# Designing a nanobody against a MoaD/ThiS family protein

Target, a MoaD/ThiS family protein from an Elusimicrobiota bacterium: MNYTIECEVFGALQKKIKKNKFTLKIKEGTTYEQLLTKSLKFSPEHSRHLTIISNSKSVGDFSEKIPNKANIKVLMAIGGG

Starting nanobody, numbered sequentially rather than by an antibody scheme: QVQLQESGGGLVQAGGSLRLSCAASGSLSSNTLMGWYRQAPGKQREFVAISYGRITEYAGSVKGRFTISRDNAKNTVYLQMNSLEPEDTAVYYCNVDRRGRDYWGQGTQVTVSA

Structure prediction before any mutation:
């Protein structure tokens, strides 16, 4: 089963992603880590420095599964920006 | 339900400064994602700046010139705009991401003359 999610990527991450805001289709059971590494092509090491806000809440455990129709925002985790 | 009211827009000469404010009604947590977007005539709304906790992010075209800040006690986010350029002319919108939804204000016009 394919889920549809919305993603927005901010700041310096925009240099790695051609579109800032976009819709993705993902398989049911896809984790936030898989979204970052497989769909968005970040290295696992770079992914450790990202903050994900999913449906208005920060994601503490990237091994969690993404719900259908999630509104996902990806930020750098660096304080002070 | 969140209602947003922007203020502080106006006409300014290139090189000038403006400070935008956005007051949110309703109950918001201190970790609510708030930000600024803008829309020039005939273009899509584009990202300007966001604040989430202590994290801030900026569009590349405004980094170094614009500063987002917030007063969580007042549920208010600010945008200090320095070294304004004619290309910054747009309607500026406040944004809040809450309960899985984006909320938008009505916008405030910023016009930068040469």

All structures and binding outcomes here are computed predictions, with no experimental measurements behind them.

## Design 1

Q: L28I: keep or toss, binding-wise?

A: Toss; predicted binding worsens sharply. The binder's Leu28, in CDR1, has no stable contact with the target, yet with isoleucine the nanobody cannot be placed reliably. The contacts do not explain this.

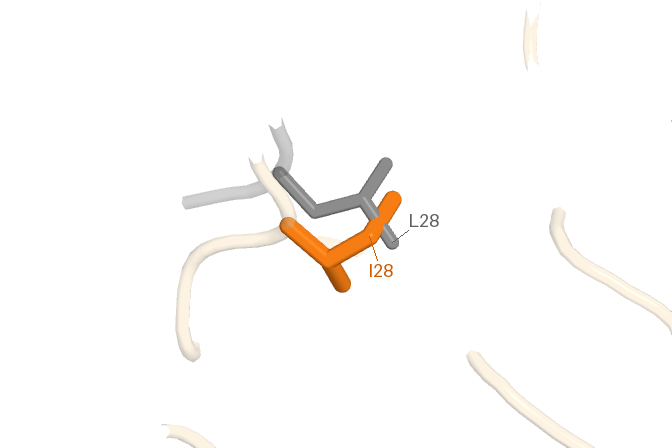
L28I, with the old side chain gray, the new one orange and no target residue (otherwise blue) near enough to draw. The close-ups each come from a single predicted structure, whose polar contacts are dashed; some don't hold up in repeat predictions, and the text doesn't count them.

## Design 2

Q: If we introduce L33E, I50E, Y58L and D97Y, should we expect the binder to improve?

A: No, expect a steep decline, with no dependable binding pose. In the parent sequence, Leu33 rests against target Ile53 and Lys73, Ile50 meets target Phe10 and Leu75, and Tyr58 grazes target Gly11. Binder Asp97 hydrogen-bonds to target Ser56 and forms a salt bridge with Lys73. Adding charge at hydrophobic contacts and removing that bridge could both hurt, but neither effect is isolated.

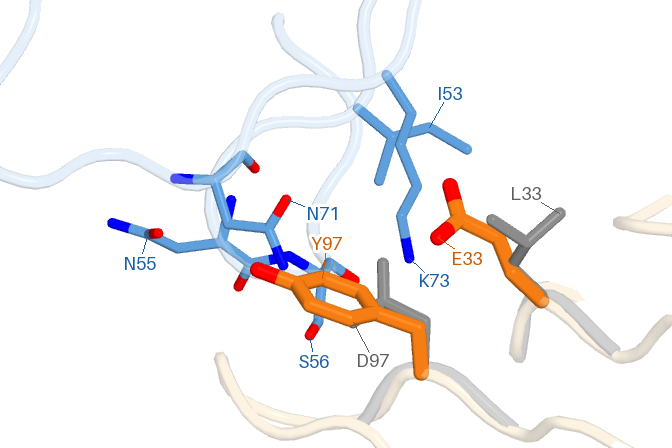
D97Y and L33E with target Ile53, Ser56 and Lys73.

## Design 3

Q: Should R54N be avoided?

A: Yes, predicted binding drops greatly. Arg54, in the binder's CDR2, only brushes target Gly80, which hardly explains why asparagine leaves the pose uncertain.

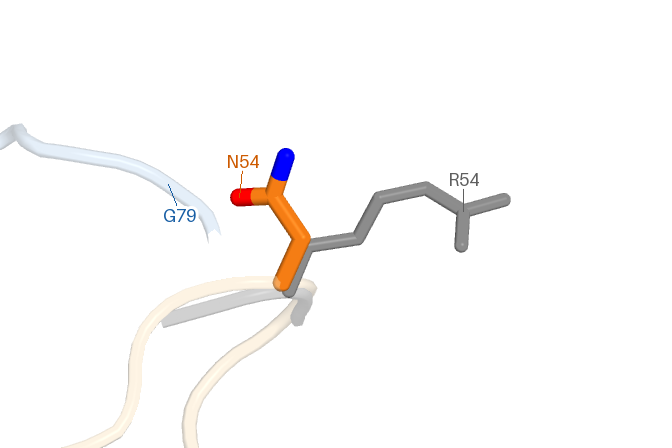
R54N with target Gly79.

## Design 4

Q: Is the D102N variant predicted to bind less or more avidly than the parent sequence?

A: Far less avidly, by prediction. Asp102, in the binder's CDR3, hydrogen-bonds to target Asn71 and forms a salt bridge with target Lys73. Asparagine, similar in shape but neutral, yields no reliable pose, suggesting that the charge matters.

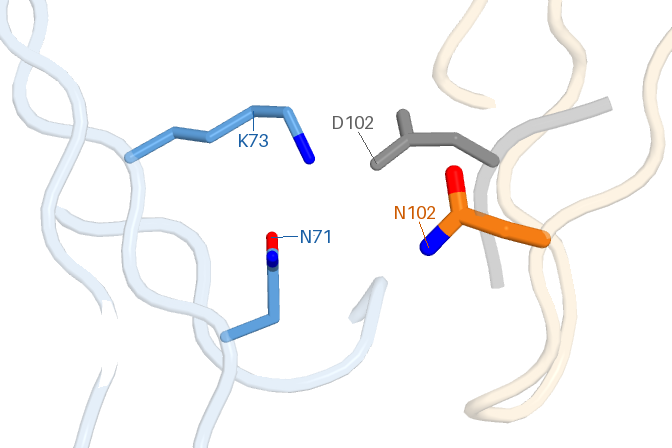
D102N with target Asn71 and Lys73.

## Design 5

Q: R54L: keep or toss?

A: Toss; modelled binding worsens. Binder Arg54's faint contact with target Gly80 gives way to a leucine with no consistent partner, and the nanobody docks differently. A hydrophobic side chain apparently finds nothing to grip here.

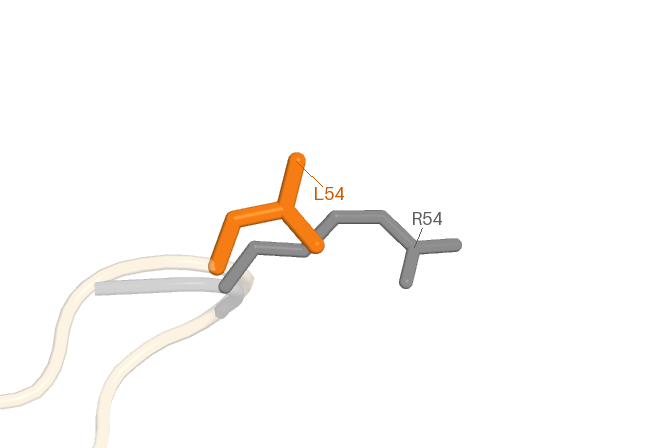
R54L, with no target residue near enough to draw.

## Design 6

Q: If we introduce E57W, should we expect improvement?

A: No, expect a decline. Glu57, in the binder's CDR2, lies against target Phe10 and Met76 and hydrogen-bonds to the Met76 backbone. Tryptophan leaves the placement uncertain, perhaps because its bulky ring fits poorly there.

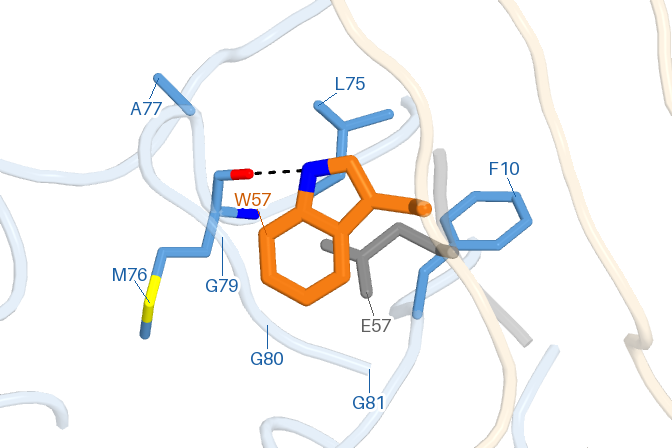
E57W with target Phe10, Leu75 and Met76.

## Design 7

Q: Should R54W be avoided?

A: Yes, computed binding falls steeply. Binder Arg54 only skims target Gly80, yet tryptophan gives no trustworthy pose. With asparagine and leucine also faring badly, arginine may contribute something the contacts do not show.

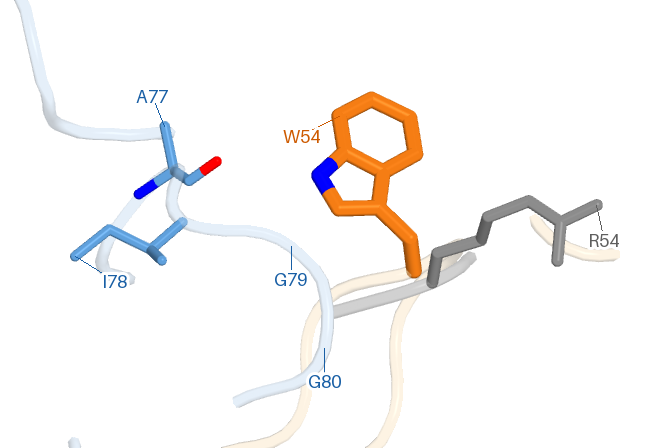
R54W with target Ala77, Ile78, Gly79 and Gly80.

## Design 8

Q: Would you expect I50D to bind less or more avidly than the parent sequence?

A: Expect it to bind much less avidly, with no settled pose. Ile50, in the binder's CDR2, covers target Phe10 and Leu75. Burying aspartate against these hydrophobic residues probably strips water from its charge without supplying a partner.

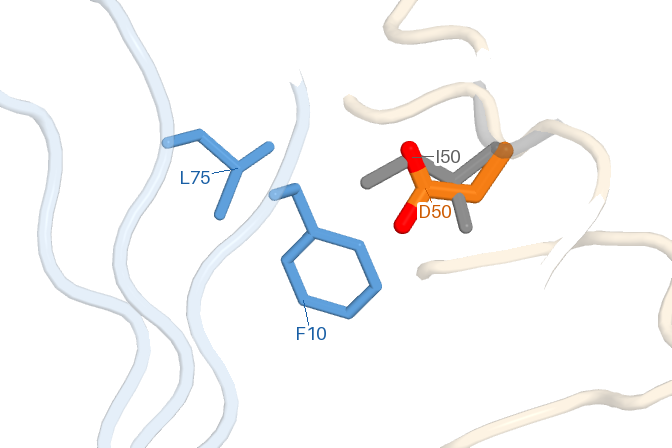
I50D with target Phe10 and Leu75.

## Design 9

Q: Y52F, I55P, E57D and D102E together: keep or toss?

A: Toss; predicted binding is far worse and the pose is unresolved. In the parent sequence, Tyr52 meets target Ile53, Ile55 meets target Thr51, Glu57 meets target Phe10 and Met76, and Asp102 pairs with target Lys73. Proline may distort CDR2, and resizing the acids may misalign them, but no single replacement can be blamed.

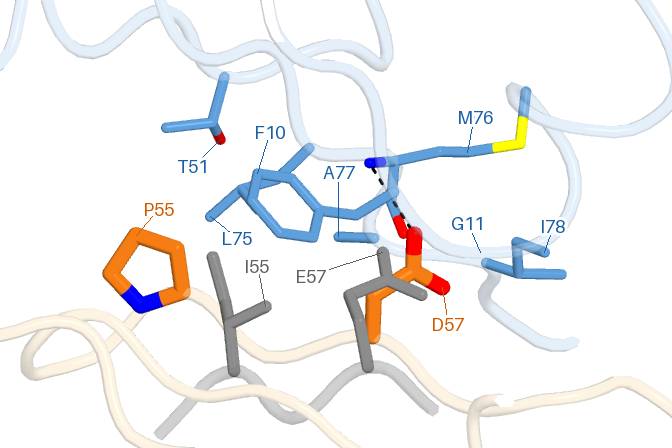
E57D and I55P with target Phe10, Thr51 and Met76.

## Design 10

Q: If we introduce R54S, should the binder improve?

A: No, expect a decline. Serine in place of binder Arg54, which lightly touches target Gly80, gives no convincing pose. Small, large, polar and hydrophobic replacements all lose here, so the positive charge may help, although no salt bridge is seen.

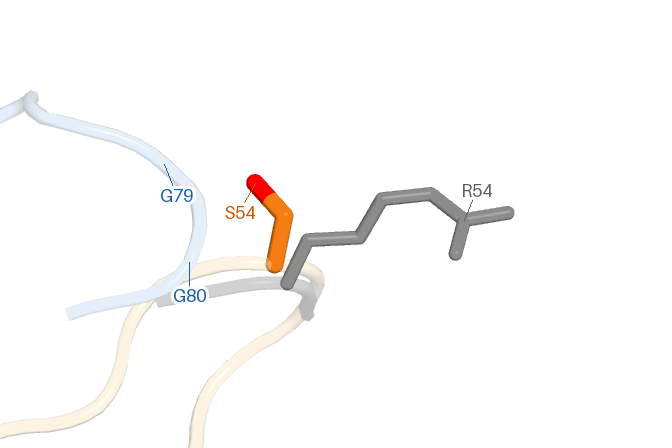
R54S with target Gly79 and Gly80.

## Design 11

Q: Should the combination of L33Y, Y52F, G100A and D102L be avoided?

A: Yes, predicted binding drops sharply, and the nanobody has no clear placement. Binder Leu33 and Tyr52 originally contact target Ile53, while the backbone of binder Gly100 hydrogen-bonds to target Ser56. Leucine cannot reproduce binder Asp102's salt bridge to target Lys73. Design 4 suggests that this loss could suffice, though the other replacements may contribute.

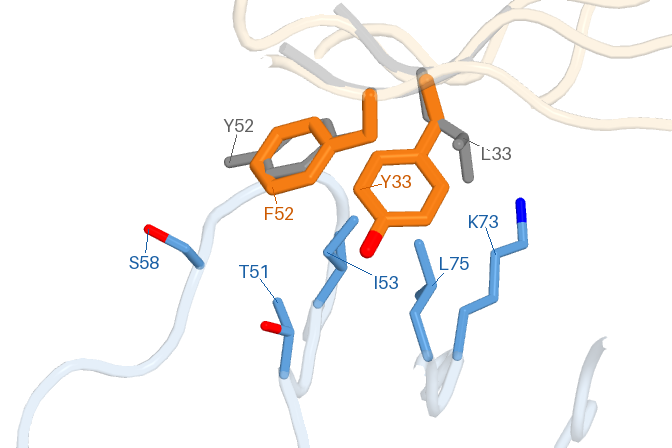
L33Y and Y52F with target Ile53, Lys73 and Leu75.

## Design 12

Q: With I50Y, Y52H, D97Y and G100T, is the nanobody predicted to bind less or more avidly?

A: Far less avidly, with no reliable modelled pose. The replacements alter the hydrophobic contacts of binder Ile50 and Tyr52 with target Phe10, Leu75 and Ile53, and the hydrogen bonds from binder Asp97 and Gly100 to target Ser56. Crowding and a lost salt bridge to target Lys73 are plausible causes that cannot be separated.

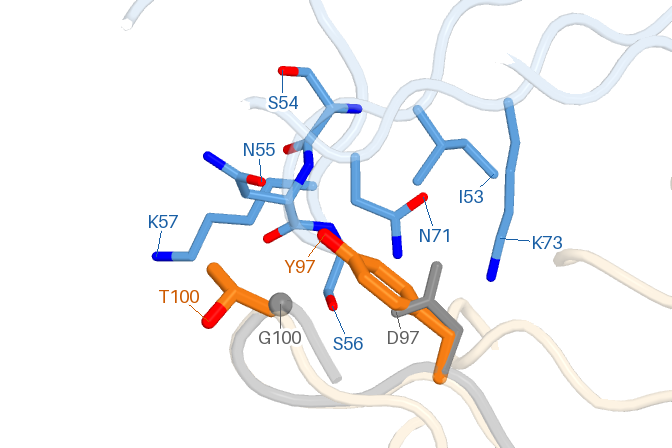
D97Y and G100T with target Ser56, Asn71 and Lys73.

## Design 13

Q: Y52F, I55T, E57D and D102E: keep or toss?

A: Toss; computed binding worsens greatly, again without a dependable pose. This repeats design 9 except that threonine replaces binder Ile55, beside target Thr51. Proline alone therefore seems insufficient to explain that loss. Giving up isoleucine or disturbing binder Asp102's bridge to target Lys73 could matter in both.

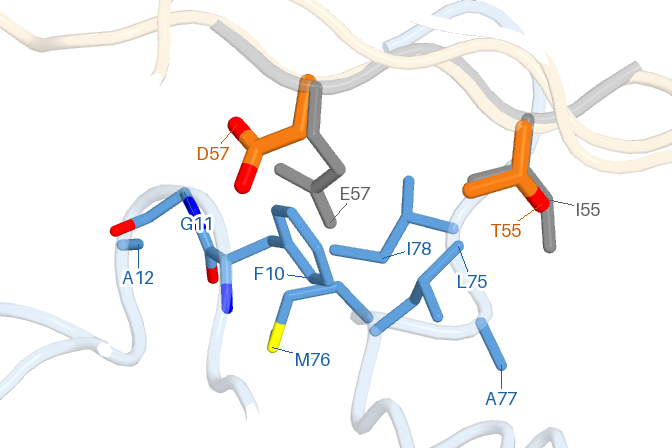
E57D and I55T with target Phe10, Leu75 and Met76.

## Design 14

Q: If we introduce R99N, should we expect the binder to improve?

A: Yes, improvement is expected, and R99N joins the parent sequence. Position 99 in the binder's CDR3 hydrogen-bonds to target Ser56 through its backbone with either side chain. Elsewhere, binder Glu57 stops packing against target Met76. Neither observation explains the gain, though shedding positive charge near a lysine-bearing surface might help.

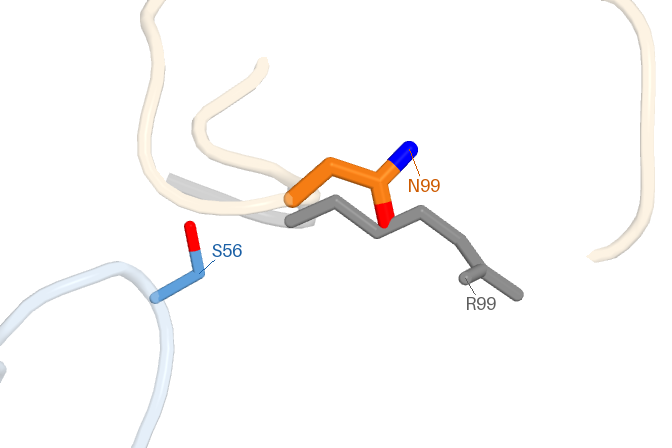
R99N with target Ser56.

## Design 15

Q: Should Y52D be avoided?

A: Yes, predicted binding drops. In the new parent sequence, Tyr52 lies against target Ile53 and Leu75, whereas aspartate scarcely reaches Ile53. Binder Ile50 also loses target Leu75, and binder Glu57 trades target Gly11 for Leu75. A short, charged side chain probably covers this hydrophobic patch poorly.

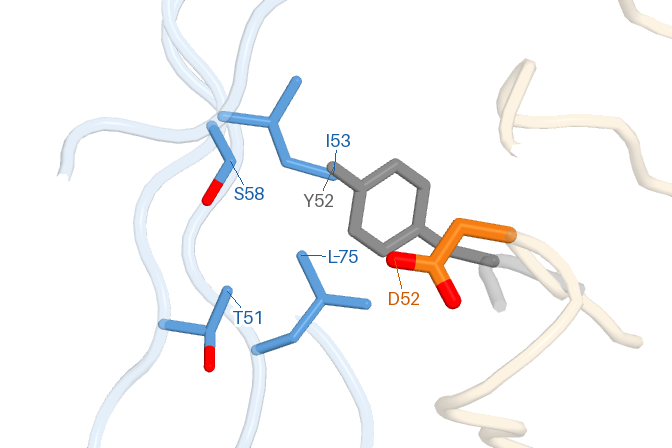
Y52D with target Thr51, Ile53, Ser58 and Leu75.

## Design 16

Q: Is R98Q expected to bind less or more avidly than the parent sequence?

A: About equally avidly, by prediction, so it is not carried forward. Glutamine retains binder Arg98's backbone hydrogen bond to target Ser56, which may explain the tolerance. Binder Glu57 regains target Met76, while binder Ile55 loses contact with target Leu75.

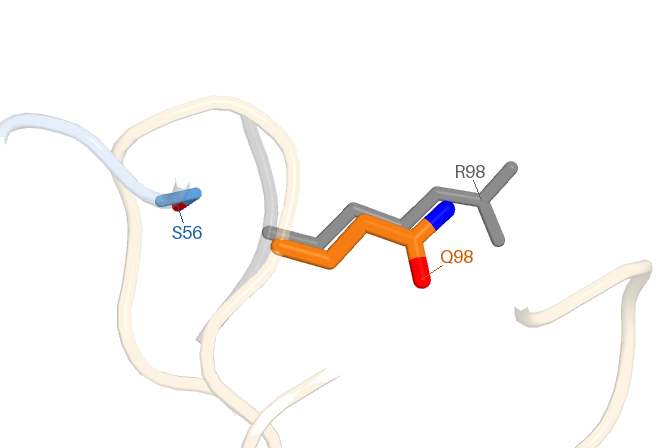
R98Q with target Ser56.

## Design 17

Q: I50E: keep or toss?

A: Toss; predicted binding is much weaker. Binder Ile50 nestles against target Phe10 and Leu75, whereas glutamate gives no credible pose. Both acids fare badly here, pointing to charge on a hydrophobic surface rather than side-chain length.

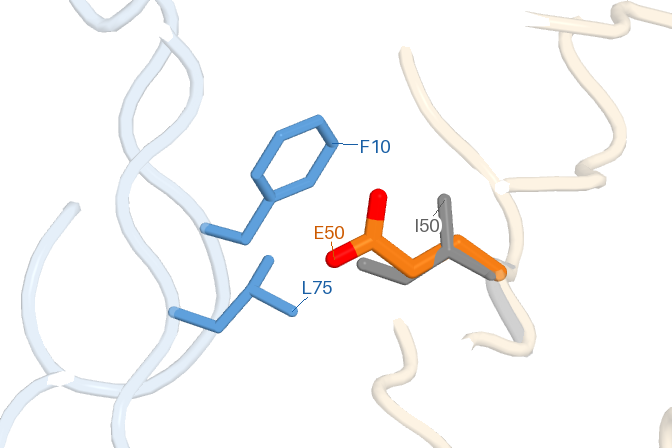
I50E with target Phe10 and Leu75.

## Design 18

Q: If we introduce Y52R, should we expect improvement?

A: No, expect a decline. Arginine keeps binder Tyr52's contact with target Ile53 but loses Leu75, and binder Leu33 no longer rests on Ile53. As with aspartate, a charged side chain seems a poor substitute for a flat ring on this patch.

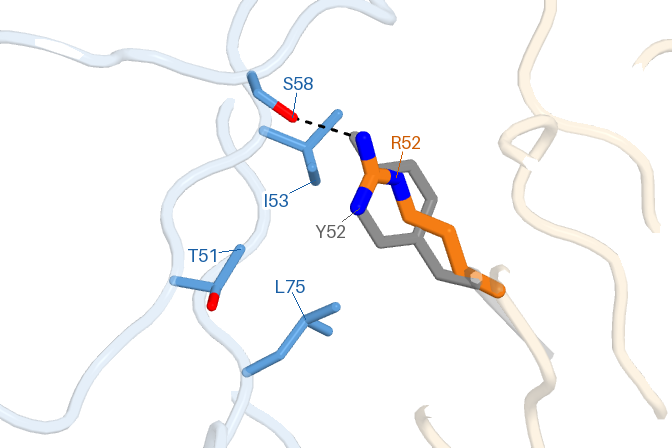
Y52R with target Thr51, Ile53, Ser58 and Leu75.

## Design 19

Q: Should the combination of Y52F, E57D, R98Y and R101S be avoided?

A: No, it boosts predicted binding, and all four are kept. Binder Phe52 retains target Ile53 and Leu75 and adds Ser58. Binder Asp57 only grazes target Phe10, Gly11, Ala12 and Met76, where glutamate packs against the first two. Binder Tyr98 keeps the backbone bond to target Ser56, and binder Ser101, like arginine, just brushes target Ser56 and Asn71. Binder Gly100 gains a backbone hydrogen bond to target Asn71.

The added packing and hydrogen bond may account for the gain, but no replacement earns individual credit. Y52F and E57D also appear in designs 9 and 13, so their company seems to matter.

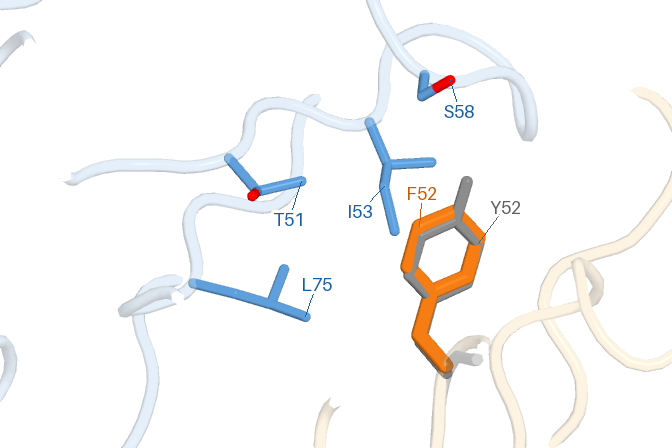
Y52F with target Thr51, Ile53, Ser58 and Leu75.

## What this target wants from a binder

Design 19 is the best overall, carrying Y52F, E57D, R98Y, R99N and R101S. It is predicted to bind far better than the starting nanobody, with moderate confidence in the modelled interface.

Its sequence: QVQLQESGGGLVQAGGSLRLSCAASGSLSSNTLMGWYRQAPGKQREFVAISFGRITDYAGSVKGRFTISRDNAKNTVYLQMNSLEPEDTAVYYCNVDYNGSDYWGQGTQVTVSA

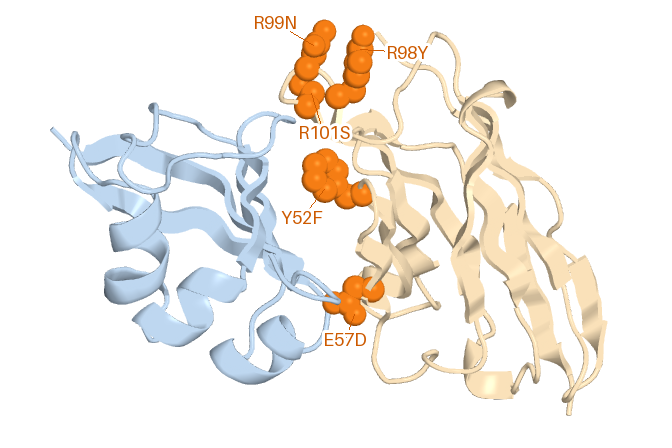
The final complex, with the target pale blue, the binder pale orange and side chains that differ from the start as orange spheres.

The predictions favor hydrophobic side chains over the target's strand residues Phe10, Thr51, Ile53 and Leu75. The binder supplies Leu33, framework Phe47, Ile50, Ile55 and an aromatic ring at position 52.

They also favor keeping the polar contacts. Binder Asp97 and Asp102 form salt bridges with target Lys73, and the binder's framework Tyr37 hydrogen-bonds to target Glu8. Binder positions 98 to 100 hold target Ser56 through their backbone, which appears to leave room for different side chains at 98 and 99, with asparagine preferred to arginine at 99.

In the binder, the predictions argue against acids at position 50, either charge at 52, tryptophan at 57 and neutralizing Asp102. They also favor retaining Leu28 and Arg54, although direct contacts do not explain why.